The starting design was a helical minibinder of 85 residues, modelled against the lipoprotein NlpI from Marine Group I.

Target sequence: MSIDKGKSEGGEHDYSNDDELWALVDGFDDLPEDTSFEMAINYYDNALKIKPDHPVLLYRKGGFLCDADNYEEAIKIMDKILEIDSRYVDALFLKSKILSVIGKTEESKECKDRAEKMKEVLFCNQ

Starting binder sequence: MSEEEEEKIVEGLEKELESIKKILEENGIKGLLGMGLYNFLDSAHRLKYRAKKAYREVDDEELKERLEKIIEDLEEIIEEVEKVR

Here is the predicted structure of the unmutated complex.
């Protein structure tokens, strides 16, 4: 008997019991030390085929896109993370940093203000 | 893997755990929010995974007990920090 579910677990993420996720993250370190940014991005694209739209994998891909000076795509990924989890403060701060690097100073400030406000919300709810 | 190599692996994991504990103790939740809360949790989860992997590979019972302690400490840390999000 096989059970065909049209949709796997998405949205909320249980990091504590997701050994498959952490094996994917840890396996990046097995790549050669001279791995290009393009190869690193491809690694996480393949990991995202296994774990679609996973914020941890998206964030890591976005970081390598940023390191490769692909700022427009990195911003798109940060926005996608924030659609999935609007409280992902690390994505807000990285987006603000990227906006500053590409000279969009007012947008950077707005994004940083969002991040600082969210930081206060999260701290007060503890 | 030799017993000496297993011991070094476990000692390395214990050292990383102490670094994680020190970061949390020195900064608290508010500090983590400003320096990378999600990155901190990812590091803790990844270390827990590595400790579980080492547990499967190690034969020495004393080393297994030390790995179990690492895992338990990480579970407590993760639970505490996860309350924020």
């Amino acid at each position: 008997m096989s059970i065909d579910k049209g949709k796997s677990e998405g949205g909320e993420h249980d990091y504590s019991n997701d050994d498959e996720l952490w094996a994917l993250v840890d396996g990046f370190d097995d790549l050669p030390e001279d791995t290009s940014f393009e190869m690193a991005i491809n690694y996480y694209d393949n990991a995202l085929k296994i774990k679609p739209d996973h914020p941890v994998l998206l964030y890591r891909k976005g970081g390598f896109l940023c390191d490769a000076d692909n700022y427009e795509e990195a911003i798109k990924i940060m926005d996608k993370i924030l659609e999935i989890d609007s409280r992902y403060v690390d994505a807000l701060f990285l987006k603000s940093k990227i906006l500053s690097v590409i000279g969009k100073t007012e947008e950077s400030k707005e994004c940083k203000d969002r991040a600082e406000k969210m930081k206060e919300v999260l701290f007060c709810n503890q | 893997m030799s017993e000496e190599e297993e011991e070094k692996i476990v000692e390395g994991l214990e050292k990383e755990l102490e670094s994680i504990k020190k970061i949390l103790e020195e900064n608290g939740i508010k500090g983590l929010l400003g320096m990378g809360l999600y990155n901190f949790l990812d590091s803790a989860h990844r270390l827990k995974y590595r400790a579980k992997k080492a547990y499967r590979e190690v034969d020495d019972e004393e080393l297994k007990e030390r790995l179990e302690k690492i895992i338990e400490d990480l579970e407590e840390i993760i639970e505490e920090v996860e309350k924020v999000r």

The binder's third helix made most of the contacts. Near its start, L37, Y38 and N39 formed backbone hydrogen bonds to the target's D90. Farther along, it lay against the target's W22 and faced the acidic D19, D26 and D29. The second helix leaned on the target's K119, L122 and F123.

All structures and effects on binding described here were computed, and none was measured in a laboratory. Each variant was built from the best design so far, the incumbent, and compared with it. Substitutions always refer to the binder.

The first variant combined D to T at position 42 with R to L at position 46. D42 had rested against the target's W22 and V56, while R46 had formed salt bridges with D26 and D29, close to the like-charged R60. The pair was predicted to be strongly deleterious, and the binder could no longer be placed reliably. Leucine cannot pair with carboxylates, a plausible cause, although the threonine may have contributed.

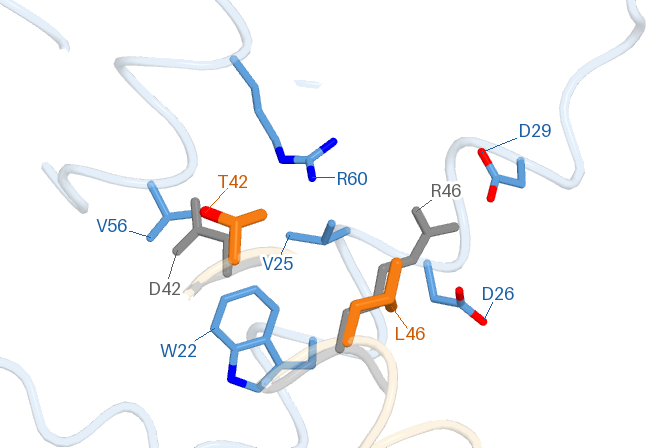
D to T at position 42 and R to L at position 46, overlaid on the earlier pose near W22, D26, D29 and V56, with old side chains gray, new ones orange and target residues blue. Dashes in these pictures mark polar contacts in a single prediction; some don't hold up in repeat predictions, and the text doesn't count them.

K to T at position 48 replaced a lysine that hydrogen-bonded to the backbone of the target's S16. The prediction was deleterious, with no dependable placement. Threonine is shorter, uncharged and less favorable in a helix, and any of these differences could have mattered beside this acidic stretch of the target.

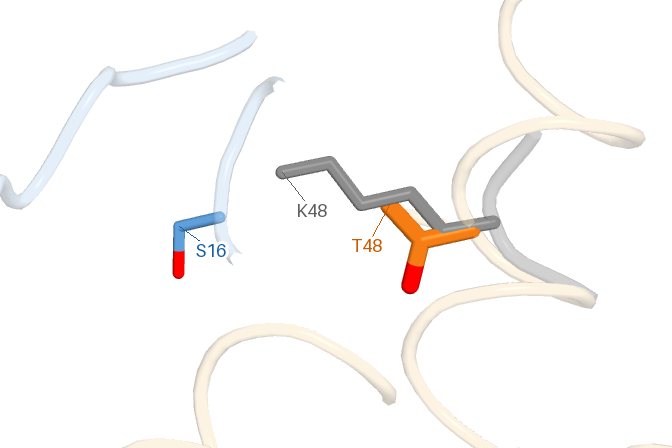
K to T at position 48, with the target's S16.

N to E at position 39 altered a residue that bonded to the target's D90 through its backbone. This substitution was predicted to be beneficial, and the variant became the incumbent. The backbone bond survived, but the glutamate put a like charge near D90, and the binder lost the I29 contact with Q126 and the K48 bond to S16. These changes do not explain the gain.

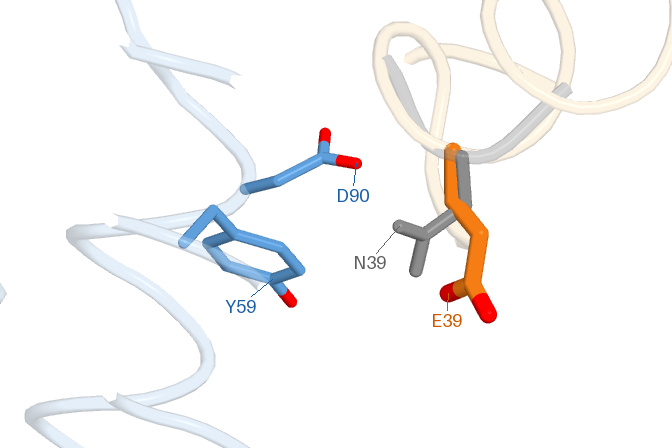
N to E at position 39, with the target's Y59 and D90.

Next came R to S at position 50, where the arginine only grazed the target's D26. A strongly deleterious effect was predicted. Serine grazed D26 too, so the contacts offered little explanation. A long, positive side chain may have supplied attraction to the acidic surface without needing a close fit.

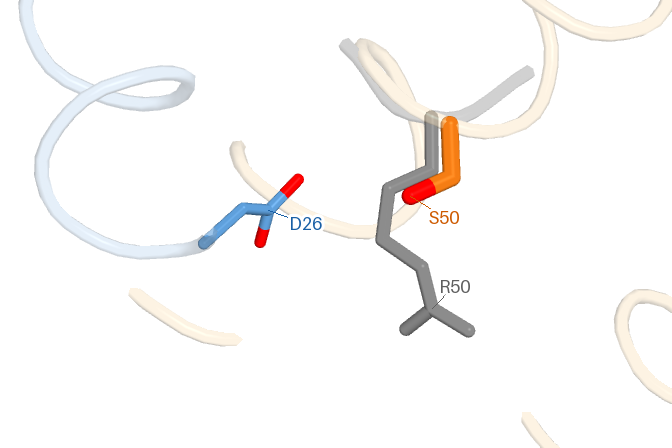
R to S at position 50, with the target's D26.

L to Y at position 33 was paired with R to K at position 46. L33 had touched the target's K119, L122 and F123. R46 had lain against W22 and V25, bridging to D26 and D29 near R60. Predicted to be strongly beneficial, this variant took over as incumbent. Y33 kept the leucine's partners and added V89 and M118, while K46 touched V25 and D26, kept the D29 salt bridge and no longer crowded R60. Fuller coverage of a hydrophobic patch and less repulsion were both plausible, but their shares could not be separated.

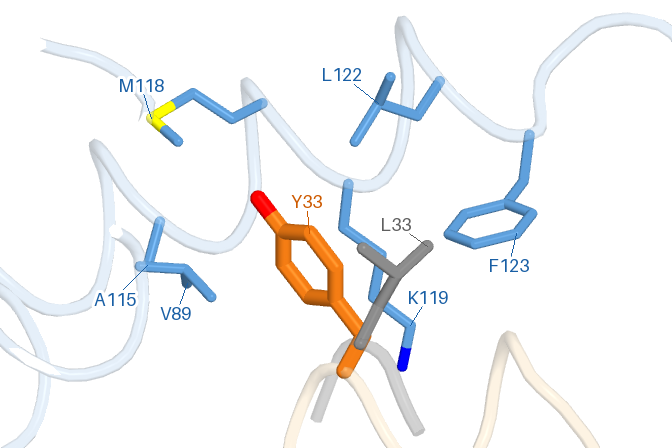
L to Y at position 33, with the target's V89, M118, K119, L122 and F123.

The following variant carried Y to I at position 33 and D to E at position 42. The tyrosine had spanned the patch from the target's V89 to F123, and the aspartate had met W22 and V56. Together they were predicted to be strongly deleterious. I33 lost V89 and M118, whereas E42 gained a salt bridge with R60 and a hydrogen bond to Y88. The new polar contacts apparently did not offset the smaller hydrophobic footprint, or the longer glutamate carried a cost of its own.

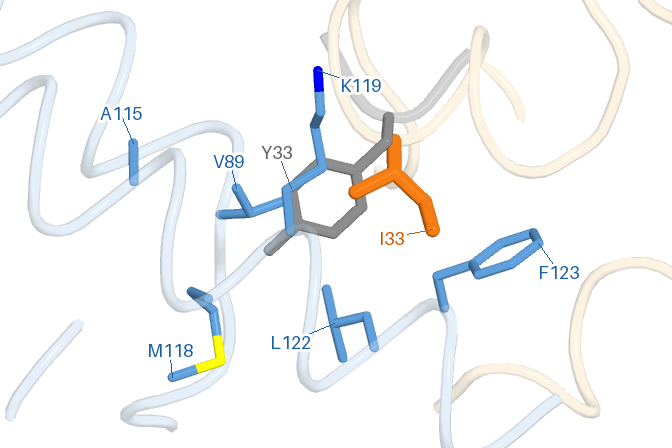
Y to I at position 33, with the target's V89, M118, K119, L122 and F123.

Y to E at position 33 and Y to K at position 38 exchanged two aromatic rings for charges. Y33 had covered the hydrophobic patch. Y38 had lain along the target's R87 to D90, hydrogen-bonding to D85 and the R87 backbone. The predicted effect was strongly deleterious, and the binding mode became uncertain. Flexible, charged side chains probably could not replace the broad surfaces that the rings had buried.

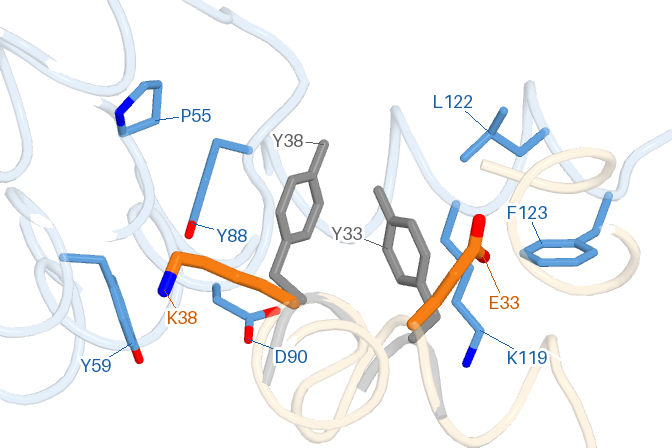
Y to E at position 33 and Y to K at position 38, overlaid on the earlier pose near the target's Y88, D90, K119, L122 and F123.

Y to I at position 33 was then combined with H to N at position 45. Y33 had reached the target's V89 and M118, and H45 had touched S16 and W22. This combination was predicted to be deleterious. N45 kept both partners, but I33 again lost V89 and M118. The recurrence suggested that the tyrosine's reach mattered, though isoleucine was never tried alone.

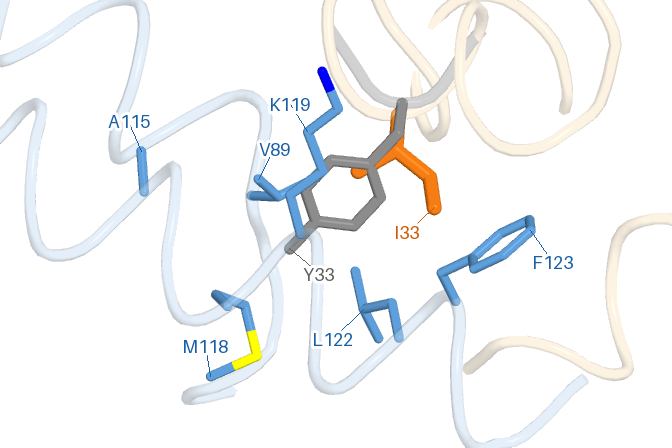
Y to I at position 33, with the target's V89, A115, M118, K119, L122 and F123.

G to Y at position 36 changed a loop residue in marginal contact with the target's D90. The prediction was strongly deleterious. The ring gained no real contact. Glycine permits backbone angles that other residues resist, so the turn into the third helix may have depended on it.

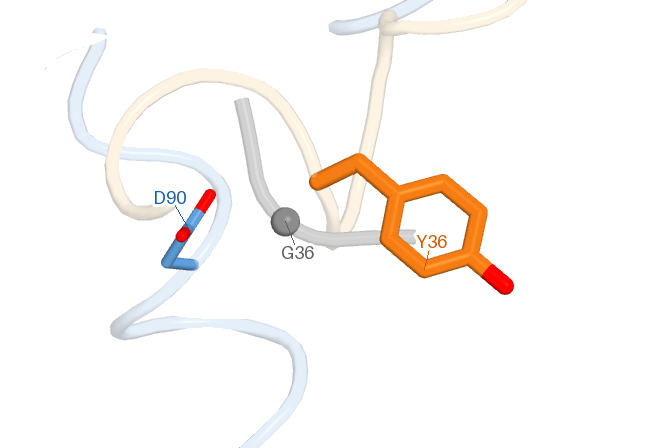
G to Y at position 36, with the target's D90.

Another variant joined K to R at position 30 with R to N at position 56. K30 had rested on the target's K119 and F123, and R56 had only brushed S2. The result was predicted to be essentially neutral, so the incumbent stayed. R30 kept the same partners, and N56 had no persistent contact. A conservative exchange and a peripheral one evidently disturbed little.

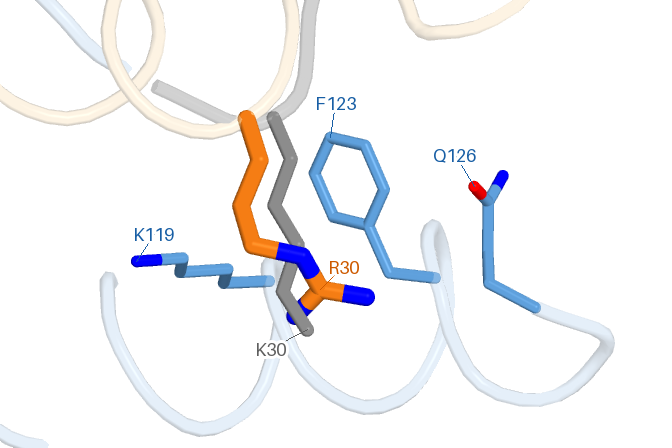
K to R at position 30, with the target's K119, F123 and Q126.

Y to R at position 49 came with K to R at position 52. Y49 had covered the target's D19, W22, A23 and D26, and K52 had formed a salt bridge with D19. The pair proved strongly deleterious in the prediction, leaving no trustworthy arrangement. Since position 52 kept its charge, losing the ring against W22 and A23 was the likelier cause.

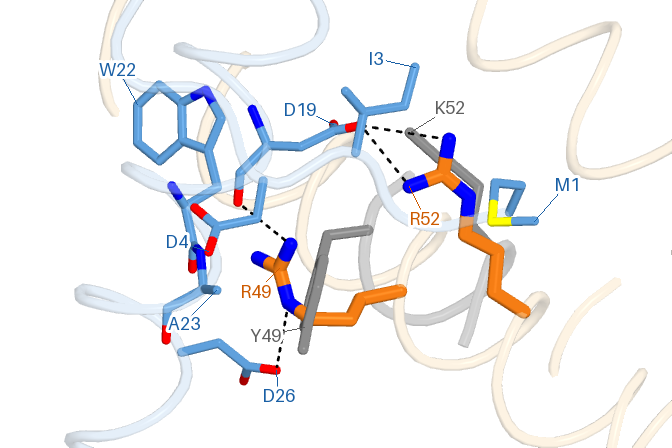
Y to R at position 49 and K to R at position 52, with the target's D19, W22, A23 and D26.

L to N at position 37 and E to G at position 39 both altered residues whose backbones bonded to the target's D90. In this incumbent, L37 also touched V89, and E39 hydrogen-bonded to Y59. A strongly deleterious effect was predicted, without a reliable pose. Both side-chain contacts were at stake, and glycine may have loosened the helical turn that presented the backbone to D90.

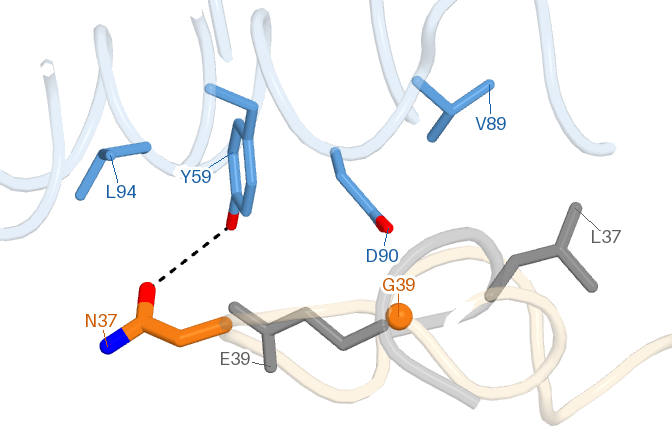
L to N at position 37 and E to G at position 39, with the target's Y59, V89 and D90.

K to D at position 52 was tried with V to N at position 84. The lysine had paired with the target's D19, and the valine had touched F123. These substitutions were predicted to be strongly deleterious, and the binder's position was left in doubt. Charge reversal presumably turned attraction to D19 into repulsion, while asparagine was a poor match for a phenyl ring.

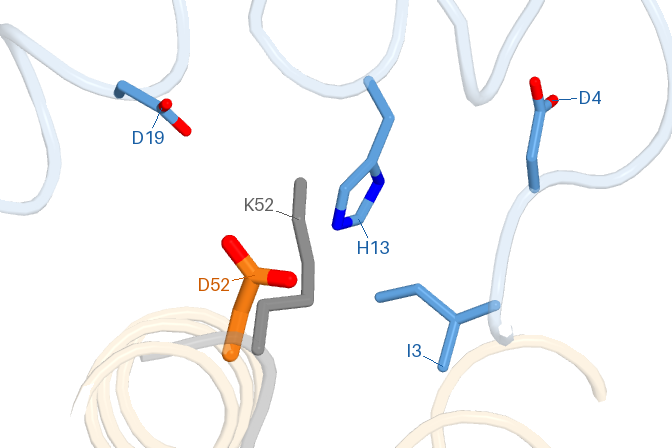
K to D at position 52, with the target's D19 and H13.

R to K at position 50 replaced an arginine that now rested against the target's D26. It was predicted to be about neutral and was not retained. Lysine made the same contact. Set beside the serine result, this suggested that length and positive charge mattered more than arginine's particular head group.

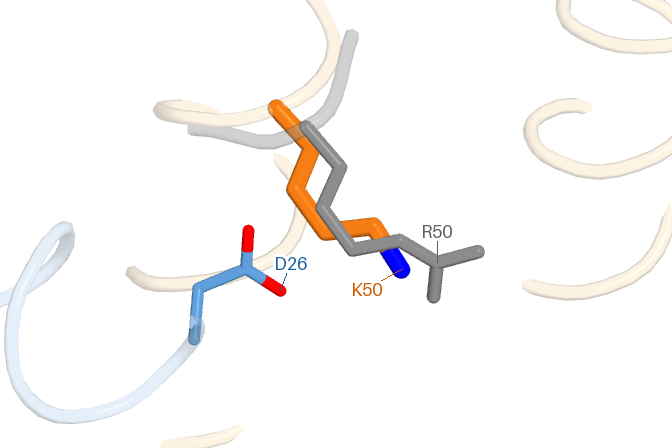
R to K at position 50, with the target's D26.

G to T at position 36 accompanied H to V at position 45. G36 had skimmed the target's D90, and H45 had met S16 and W22. The variant was predicted to be strongly deleterious and had no well-defined placement. This agreed with a need for glycine in the turn, although valine, branched and nonpolar, may also have suited its helical site poorly.

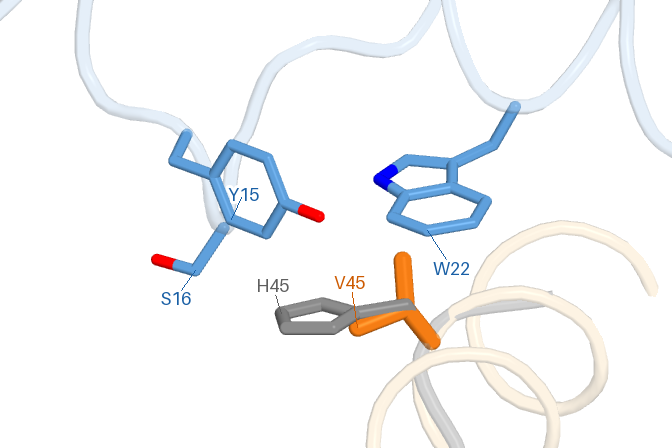
H to V at position 45, overlaid on the earlier pose near the target's Y15, S16 and W22.

K to R at position 30 returned alongside Y to L at position 38. K30 had touched the target's K119 and F123, and Y38 had engaged D85 and R87 to D90. Here the prediction was strongly deleterious. The binder shifted, and R30 kept only F123. L38 retained Y88 and D90 but lost V89 and the hydrogen bonds to D85 and R87. Because R30 had appeared in a neutral variant, the missing ring and hydroxyl were the more probable cause.

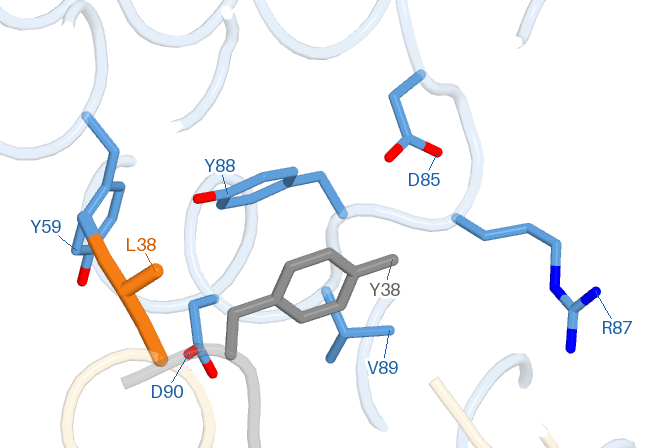
Y to L at position 38, with the target's D85, R87, Y88, V89 and D90.

H to K at position 45 and Y to F at position 49 changed two neighbors of the target's W22, which also touched S16 and D19, respectively. The combination was predicted to be strongly deleterious. The binder adopted a different pose, with K45 bridging to D26 and D29 and F49 meeting the target's F28, T35, F37 and F64. The added charge or the missing hydroxyl may have weakened the preference for the original site.

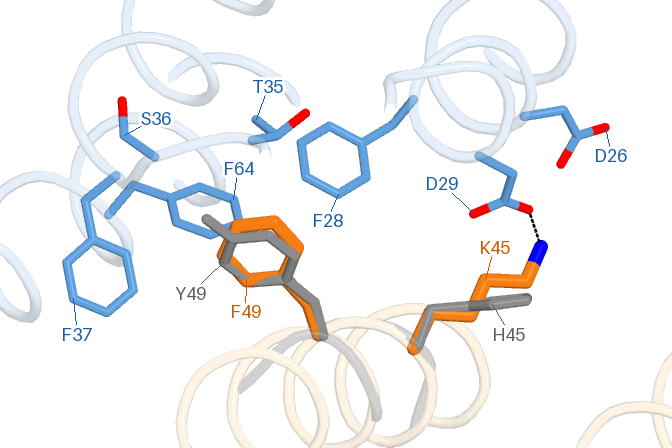
H to K at position 45 and Y to F at position 49, with the old binder overlaid on the new pose near the target's D26, F28, D29, F37 and F64.

L to W at position 37 was combined with K to E at position 48. L37 had contacted the target's V89 and D90, while K48 had only a faint contact with S16. A strongly deleterious outcome was predicted. W37 kept the backbone bond to D90 but lost V89, and E48 stayed marginal. Tryptophan may have been too bulky, and glutamate may have been repelled by the acidic surroundings.

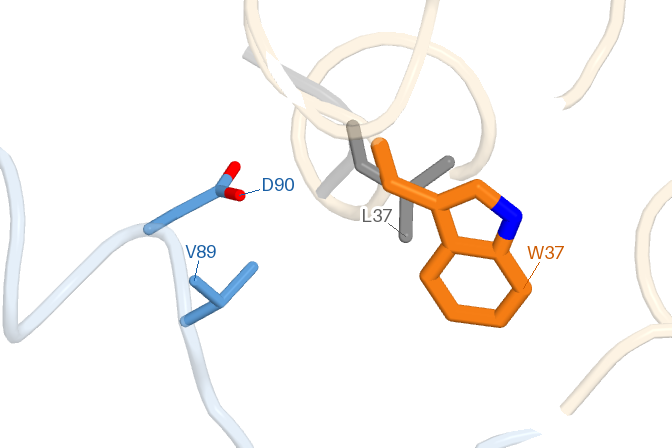
L to W at position 37, with the target's V89 and D90.

G to N at position 34 was paired with H to S at position 45. G34 had scarcely reached the target's F93, and H45 had lain against S16 and W22. The pair was predicted to be beneficial, and the variant became the incumbent. N34 hydrogen-bonded to K119, and S45 kept both of the histidine's partners. Elsewhere, Y33 gained F93, K46 gained W22 and I78 reached S16. The new bond or a closer fit around the small serine could account for the gain, but neither was isolated.

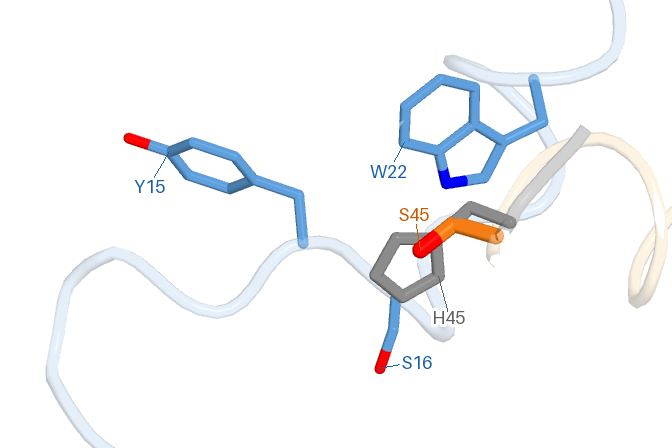
H to S at position 45, with the target's Y15, S16 and W22.

This variant was the best overall, predicted to be much better than the start and with a confidently modelled interface. It carried L to Y at position 33, G to N at position 34, N to E at position 39, H to S at position 45 and R to K at position 46.

Final binder sequence: MSEEEEEKIVEGLEKELESIKKILEENGIKGLYNMGLYEFLDSASKLKYRAKKAYREVDDEELKERLEKIIEDLEEIIEEVEKVR

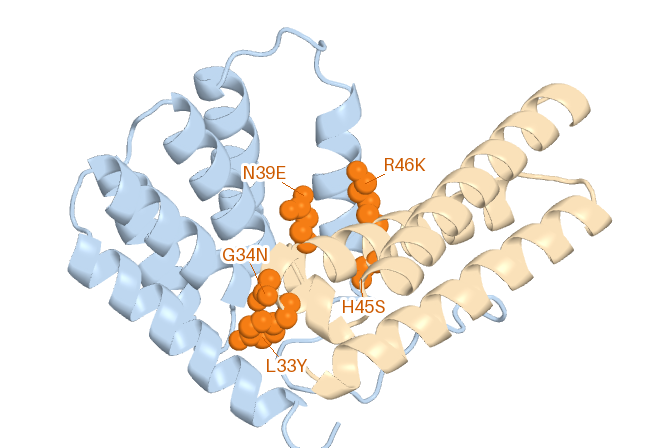
The final complex, with the target pale blue, the binder pale orange and side chains that differ from the start shown as orange spheres.

For this target, the predictions favored three tyrosines on the binder. Y33 covered the patch formed by the target's V89, F93, A115, M118, K119, L122 and F123. Y38 lay along R87 to D90 and bonded to D85, and Y49 rested on W22 and A23. The backbone at positions 37 to 39 bonded to the target's D90, with glycine preferred at 36 and glutamate over asparagine at 39. Long, positive side chains at 46, 48, 50 and 52 suited the acidic face around D19, D26 and D29. Asparagine at 34 and serine at 45 were favored as a pair.

The predictions argued against replacing the tyrosines, giving position 36 a side chain, or putting short or acidic residues in place of those positive ones, though much of this evidence came from paired substitutions. They also cautioned against judging a variant by its new salt bridges, which appeared even in designs predicted to be much worse.